Researcher: The target is an antitoxin from the Bacteroidota/Chlorobiota group, possibly one domain of it: MNPDIKTWLYDILQSINEIDSYYVDRPRIFADYQNDIMIKRAIERNIEIIGEAVNRILKEDKDFQINNARQIIGTRNRIIHGYDRVSDDMIWSIVINHLPKLKIEVEQLLGE

The starting design is an 83-residue minibinder: GEDIYENLTEEEKERFAKIALEVLEKFGYKPYDGSERLAAHLVRAVLNGDEEMLEIAQWFLYYSEEEMEEVVKEVKKRLKAAQ

Structure prediction before any mutation:
């Protein structure tokens, strides 16, 4: 595997693990996320890092297979641009519904 | 466009959000304690023809264009049946 792509896959995994670390000893509750500005910003930052890493992987190898790569990159752009219509529940759905699947996929790509 | 969603009663809004959530679950969405809010955004966008909100929801749900078209079609169908 290209060593740069491998590095960016580890960046994705590290960002997902950082988000997971916020919830080691507490439940994933939307209301708590919504009311905690530090957690909101930390999650948004990690989602941005993930999107940037996917973007760099595809620039290096346009045929590299990551499920939902366009959506991952597109979500990053929408968070960065601060669309007024993006709500907390939409960002939270990524944490609950997509990051666990992406983690498994990245671990498999890395042979872990 | 017309704000059909705001003309709904609170009971109708709750019922419609539950219907939309059931459709989302059919398409792989995993519910959480705030999922009815996302479902309500989808109901509002579908009823009001809000294409911008539908695009935003598609991106954050990680749906393809085809999947989002099927979700919207199914939501519309079930909401009409619930009217």
């Amino acid at each position: 595997m290209n060593p740069d792509i491998k590095t960016w896959l580890y960046d994705i995994l590290q960002s997902i693990n950082e988000i997971d670390s916020y919830y080691v000893d507490r439940p994933r509750i939307f209301a708590d996320y919504q009311n905690d500005i530090m957690i909101k910003r930390a999650i948004e930052r990690n989602i941005e890092i993930i999107g940037e890493a996917v973007n760099r992987i595809l620039k290096e190898d346009k045929d590299f297979q990551i499920n939902n790569a366009r959506q991952i990159i597109g979500t990053r752009n929408r968070i960065i641009h601060g669309y007024d219509r993006v709500s907390d529940d939409m960002i939270w759905s990524i944490v609950i519904n997509h990051l666990p699947k992406l983690k498994i996929e990245v671990e498999q790509l890395l042979g872990e | 466009g017309e704000d059909i969603y705001e003309n709904l009663t609170e009971e109708e809004k709750e019922r419609f959000a539950k219907i939309a959530l059931e459709v989302l679950e059919k398409f792989g969405y995993k519910p959480y304690d705030g999922s009815e809010r996302l479902a309500a955004h989808l109901v509002r966008a579908v009823l009001n023809g809000d294409e911008e909100m539908l695009e935003i929801a598609q991106w954050f749900l990680y749906y393809s264009e085809e999947e989002m078209e099927e979700v919207v079609k199914e939501v519309k169908k079930r909401l009409k049946a619930a009217q």

How does it sit?

Modeller: Every structure and binding effect here is a computed prediction, with no experimental measurement behind it. The binder's third helix lies across the target from Arg70 to Ile94, with nearby acidic side chains pairing with target Arg78 and Arg85. Its second helix meets target Asp89 and Met90, and the preceding loop reaches target Phe30, Trp92 and Asn97.

Researcher: Binder Leu38 rests against target Asp89 and Met90, its backbone hydrogen-bonding to Asp89. Does L38R weaken or strengthen the predicted grip?

Modeller: Weakens it. The variant has no reliable modelled placement. Arginine might seem to suit Asp89, but its charge probably fits poorly beside the nonpolar Met90.

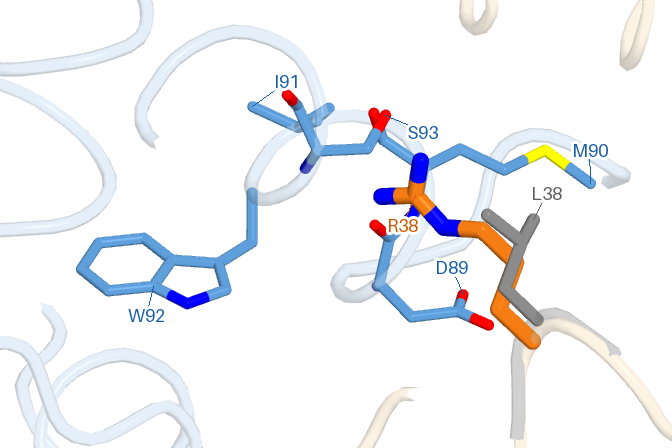
L38R laid onto the earlier pose, with the old side chain gray, the new one orange and target residues, including Asp89 and Met90, blue. Only one of the repeated predictions is pictured each time, with dashes for its possible hydrogen bonds; the text counts only contacts that most of the models share.

Researcher: Binder Met53 touches target Arg85 and shares target Met90 with binder Leu38. True or false: L38T with M53H strengthens binding.

Modeller: False; predicted binding gets weaker, and the pose is uncertain. Both substitutions put more polar groups near Met90, a plausible cost, though their effects cannot be separated.

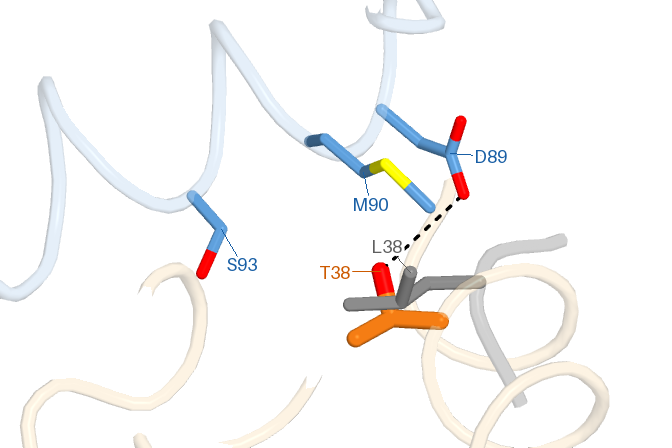
L38T beside target Asp89, Met90 and Ser93.

Researcher: Consider G28I with E55L. Binder Gly28 has no steady target contact, while Glu55 forms a salt bridge with target Arg78. Does the pair raise, lower or preserve predicted binding?

Modeller: Lowers it, leaving no dependable pose. Leucine cannot keep the salt bridge, and isoleucine may strain a loop that suits glycine.

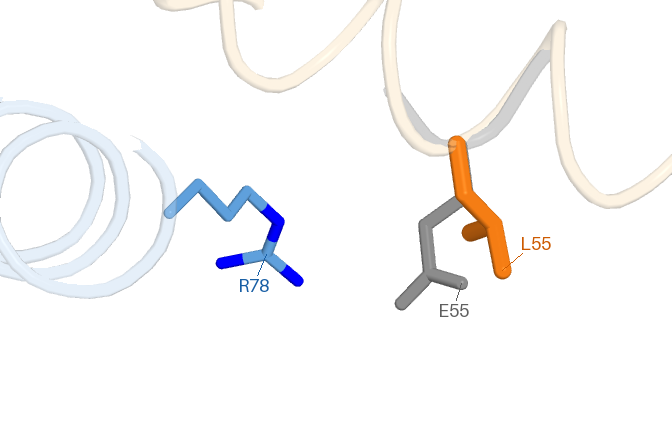
E55L laid onto the earlier pose, near target Arg78.

Researcher: Binder Leu61 only grazes target His98. Does L61Y weaken or strengthen the grip?

Modeller: It is predicted to weaken it. The variant's placement is unresolved, and so slight an original contact does not explain the loss.

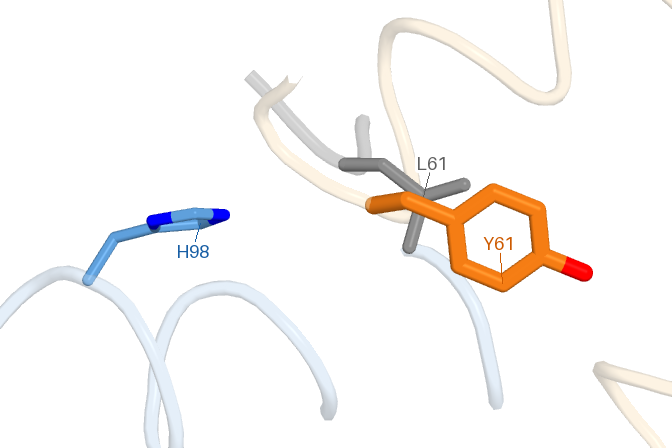
L61Y laid onto the earlier pose, near target His98.

Researcher: Binder Tyr32 lies against target Phe30, Trp92, Ser93 and Ile96 and hydrogen-bonds to Asp89's backbone. Binder Phe60 nestles among target Thr75, Arg78, Val86, Met90, Ile91 and Ile94. True or false: Y32W with F60Q strengthens binding.

Modeller: False; computed binding gets weaker, with no trustworthy pose. Glutamine may suit Phe60's largely hydrophobic pocket poorly, but this trial alone cannot assign blame.

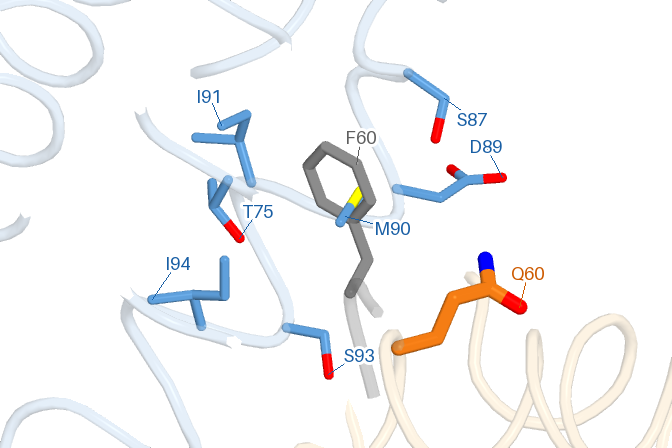
F60Q among target Thr75, Met90, Ile91 and Ile94.

Researcher: Consider F60L with Y62F. Binder Phe60 occupies that pocket, and Tyr62 touches target Asn68, Gln71, Ile72 and His98. Is predicted binding raised, lowered or preserved?

Modeller: Lowered, and the new contacts are uncertain. Leucine may underfill the pocket despite being hydrophobic, although losing the tyrosine hydroxyl could also matter.

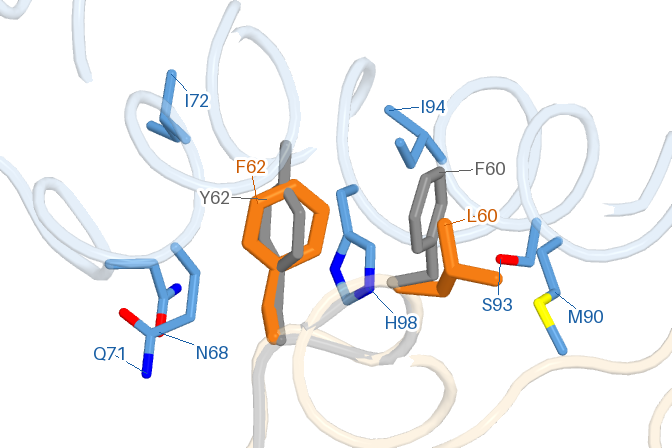
F60L and Y62F laid onto the earlier pose, near target Gln71, Met90, Ile94 and His98.

Researcher: Binder Leu38 meets target Asp89 and Met90, and binder Leu61 brushes target His98. Does L38K with L61Q weaken or strengthen the modelled grip?

Modeller: Weakens it, and no clear pose emerges. Lysine may share arginine's difficulty beside Met90, though the glutamine could contribute.

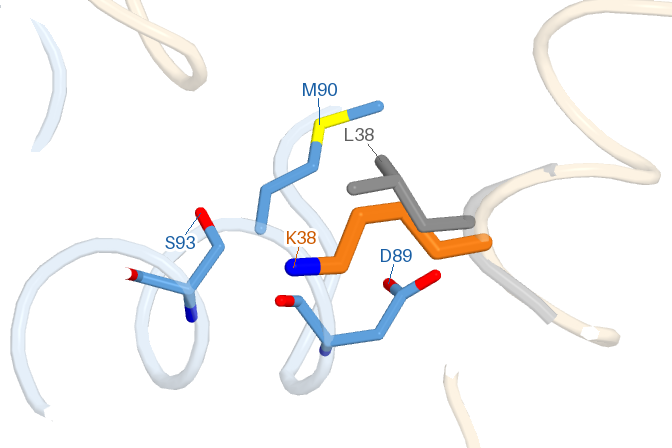
L38K laid onto the earlier pose, near target Asp89, Met90 and Ser93.

Researcher: Binder Tyr32 sits by target Phe30 and Trp92, while binder Glu55 pairs with target Arg78. True or false: Y32L with E55R strengthens binding.

Modeller: False; binding is expected to weaken, and the placement is unreliable. Leucine gives up an aromatic surface, and the new arginine may repel Arg78.

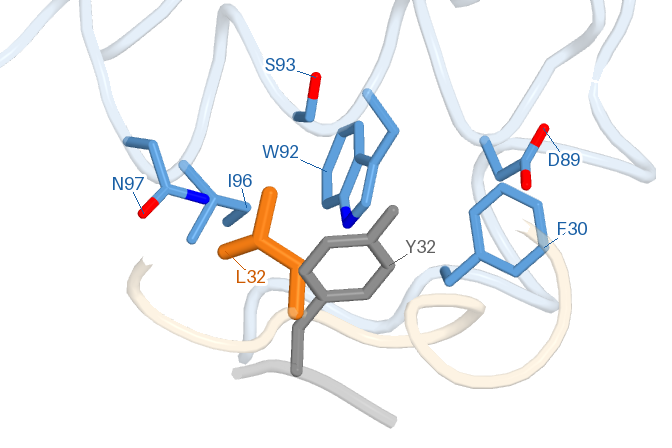
Y32L laid onto the earlier pose, near target Phe30, Trp92 and Ile96.

Researcher: Consider F60N alone, replacing the binder ring beside target Val86, Met90, Ile91 and Ile94. Does it raise, lower or preserve predicted binding?

Modeller: Lowers it, without a settled pose. A small polar amide probably cannot replace a ring among those hydrophobic side chains. The start remains the best design so far.

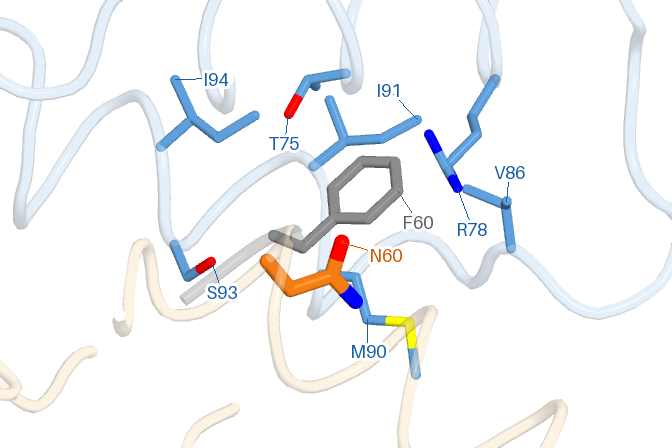
F60N laid onto the earlier pose, among target Val86, Met90, Ile91 and Ile94.

Researcher: Binder Tyr32 touches the target's Phe30 and Trp92 patch and bonds to its Asp89 backbone. Does Y32W alone weaken or strengthen the predicted grip?

Modeller: Strengthens it greatly, and Y32W is carried forward. Trp32 loses that hydrogen bond but lies against target Phe30, Asp89, Trp92, Ser93 and Ile96, so the larger ring probably covers the patch better. Binder Tyr29 gains hydrogen bonds to target Ser93 and Asn97, while the binder's Leu38 backbone bond and Glu55 salt bridge disappear. This points to F60Q as the liability in the earlier pairing.

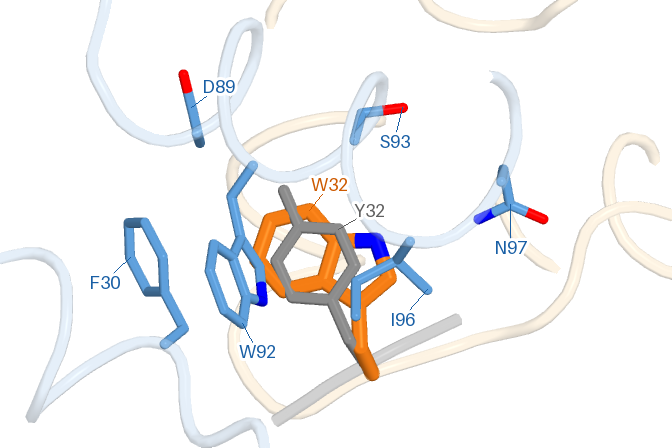
Y32W among target Phe30, Asp89, Trp92, Ser93 and Ile96.

Researcher: Binder Met53 leans on target Arg85 and Met90. True or false: M53I strengthens binding.

Modeller: False; predicted binding gets weaker. Ile53 keeps Met90 but loses Arg85, and hydrogen bonds to target Asn97 and Tyr83 vanish elsewhere. The branched side chain probably lacks methionine's flexible reach.

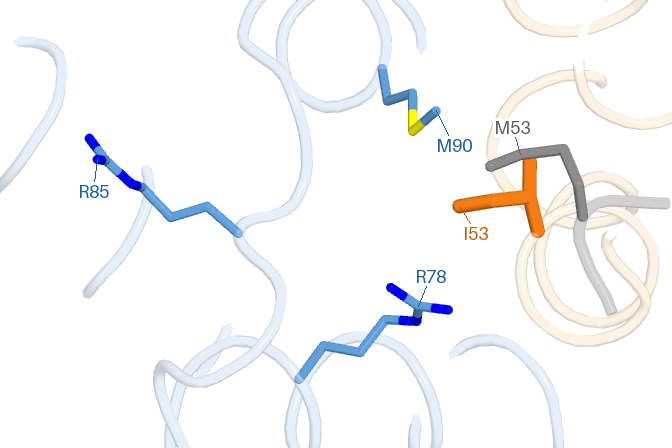
M53I beside target Arg78, Arg85 and Met90.

Researcher: Consider Y29F with W59D. In the best design so far, binder Tyr29 hydrogen-bonds to target Ser93 and Asn97. Binder Trp59 touches target Ile47, Gln71, Ile72, Thr75 and Ile94 and bonds to His98. Is predicted binding raised, lowered or preserved?

Modeller: Raised by a large margin, so both are kept. Phe29 still touches Asn97, without the hydrogen bonds. Asp59 sits against target Gly74 and forms a salt bridge with Arg78, while the binder's Glu55 bridge and Leu38 backbone bond return. Charge pairing around Arg78 may outweigh the lost bulk, but the trial isolates neither substitution.

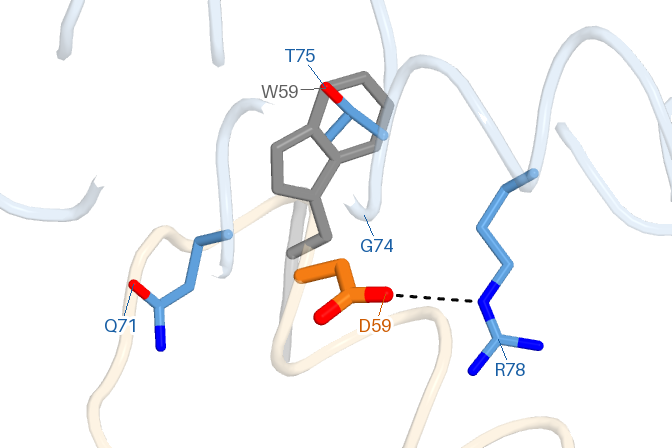
W59D near target Gly74 and Arg78, with the old binder laid onto the new pose.

Researcher: Binder Lys30 bonds through its backbone to target Asn97, and binder Ala57 makes no lasting target contact. Does K30E with A57L weaken or strengthen the computed grip?

Modeller: Strengthens it, and both join the best design so far. Glu30 keeps the backbone bond, Leu57 reaches target Met90 as binder Ile56 lets go of it, and binder Trp32 gains a hydrogen bond to Asn97. Better coverage of Met90 is plausible, though the charge reversal may also help.

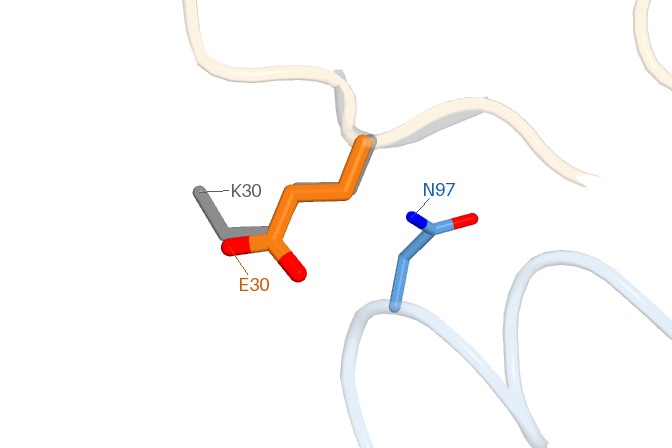
K30E beside target Asn97.

Researcher: Binder Ile56 now touches target Arg78 and Arg85, and binder Tyr62 touches target Asn68, Gln71, Ile72 and His98. True or false: I56L with Y62L strengthens binding.

Modeller: False; predicted binding is essentially unchanged, so neither is kept. Leu56 adds contacts with target Tyr83 and Met90, while Leu62 retains tyrosine's neighbours and adds a backbone bond to Asn68. The extra contacts bring no evident benefit.

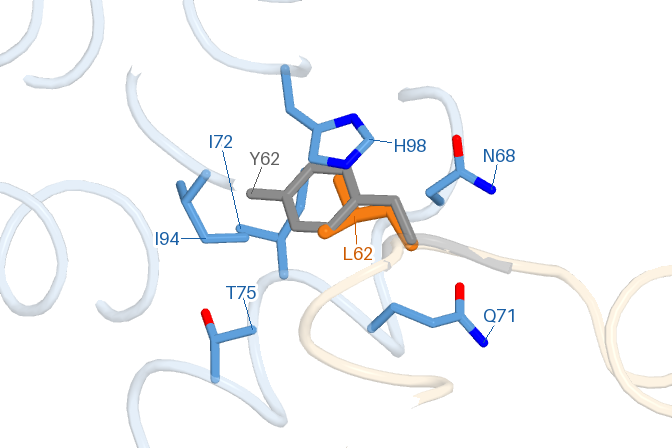
Y62L among target Asn68, Gln71, Ile72 and His98.

Researcher: Consider L38K with H41Q. Binder Leu38 meets target Asp89 and Met90, while binder His41 touches Met90 and hydrogen-bonds to target Ser87 and Asp89. Does the pair raise, lower or preserve modelled binding?

Modeller: Lowers it sharply, leaving the placement in doubt. Lysine again brings charge beside Met90, and glutamine may not reproduce histidine's bonds; either could be responsible.

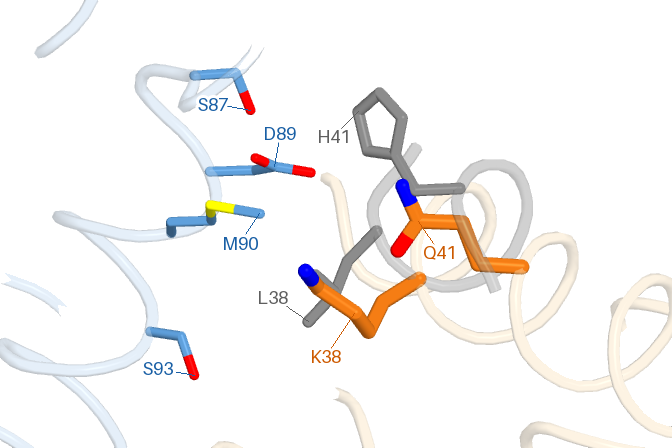
L38K and H41Q beside target Ser87, Asp89, Met90 and Ser93.

Researcher: Binder Tyr62 lies against target Asn68, Gln71, Ile72 and His98. Does Y62Q weaken or strengthen the grip?

Modeller: Neither, the predicted grip is essentially unchanged, and tyrosine stays. Gln62 touches target Gln71, Ile94 and His98 and hydrogen-bonds to Thr75 and His98. These polar interactions may offset the lost ring.

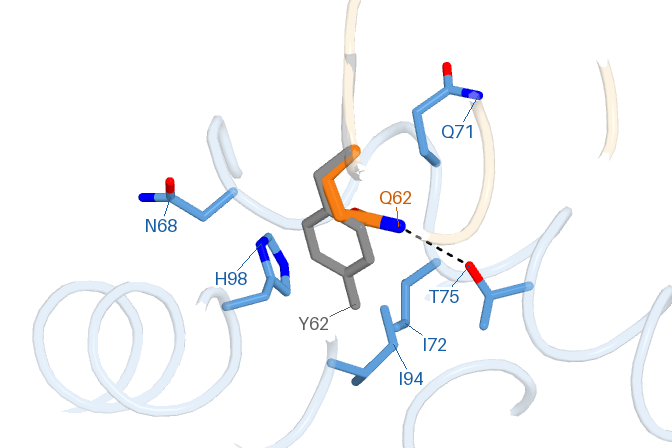
Y62Q among target Gln71, Thr75, Ile94 and His98.

Researcher: Binder Trp32 covers target Phe30 and Trp92 and bonds to Asn97, while binder Tyr62 sits by target Gln71 and His98. True or false: W32F with Y62K strengthens binding.

Modeller: False; computed binding gets far weaker, with no reliable pose. Position 62 has tolerated other side chains, which casts suspicion on the smaller ring at 32, but lysine's charge could also hurt.

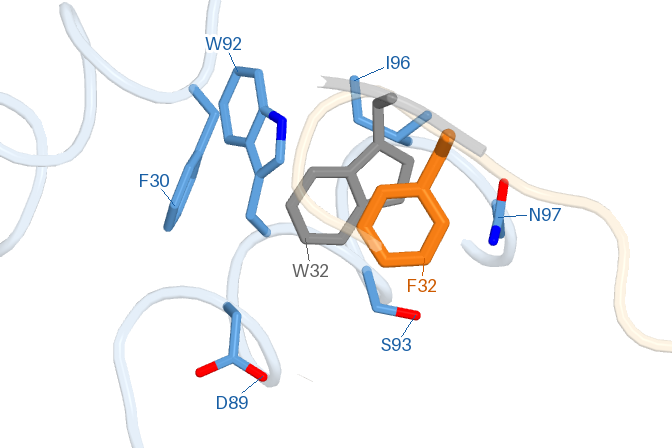
W32F among target Phe30, Trp92, Ile96 and Asn97.

Researcher: Consider D33I. Binder Asp33 touches target Ile29 and Phe30 and hydrogen-bonds to Phe30's backbone. Is predicted binding raised, lowered or preserved?

Modeller: Preserved, so aspartate remains. Ile33 only skims Phe30, and binder Trp32 loses its bond to target Asn97. Neither hydrogen bond appears essential.

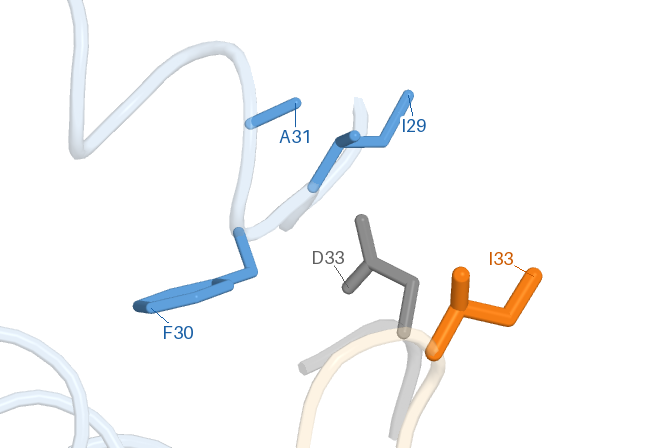
D33I beside target Ile29, Phe30 and Ala31.

Researcher: Binder Phe29 rests against target Asn97. Does F29Y weaken or strengthen the modelled grip?

Modeller: Weakens it. Tyr29 keeps that contact and bonds to target Ser93, but binder Phe60 loses its backbone bond to Ser93, and binder Trp32 its bond to Asn97. The hydroxyl may compete for Ser93. This suggests Y29F contributes to the gain seen with W59D.

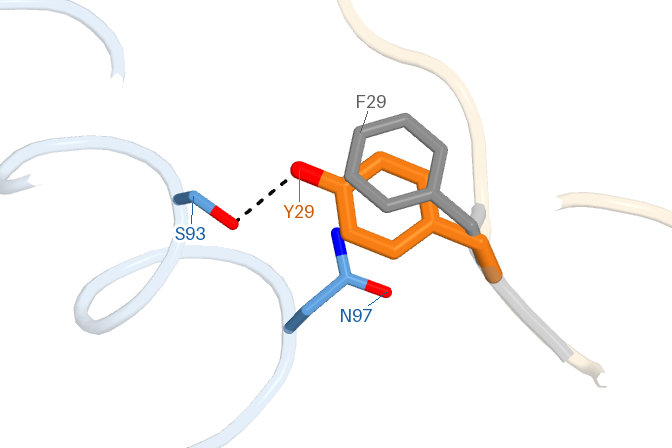
F29Y beside target Ser93 and Asn97.

Researcher: Which design is best overall?

Modeller: The one carrying Y29F, K30E, Y32W, A57L and W59D, which has a confidently modelled interface and is predicted to bind far better than the start: GEDIYENLTEEEKERFAKIALEVLEKFGFEPWDGSERLAAHLVRAVLNGDEEMLEILQDFLYYSEEEMEEVVKEVKKRLKAAQ

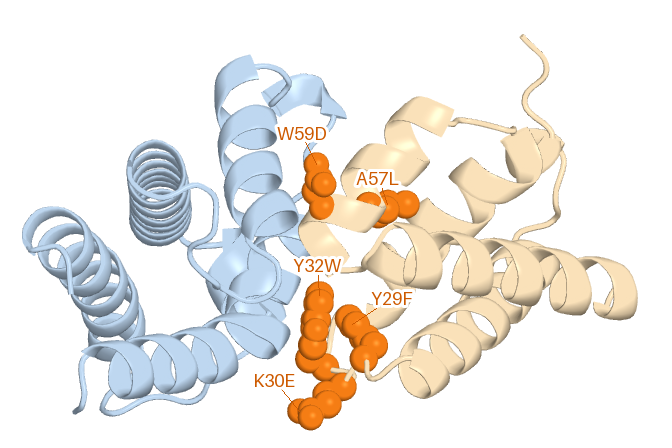
The whole final complex, target pale blue and binder pale orange, with side chains that differ from the start as orange spheres.

Researcher: What does this target want from a binder?

Modeller: The predictions favor two aromatic anchors: binder Trp32 on the target's Phe30 and Trp92 patch, and binder Phe60 among target Val86, Met90, Ile91 and Ile94. Around target Met90 they favor nonpolar side chains, binder Leu38 and Met53 and possibly Leu57. Acidic residues at binder positions 55 and 59 appear to suit target Arg78, and phenylalanine is preferred over tyrosine at binder position 29. Binder positions 33 and 62 tolerate some variation. The predictions argue against positive charge at binder position 38, isoleucine at 53, smaller or polar side chains at 60, and tyrosine at 61.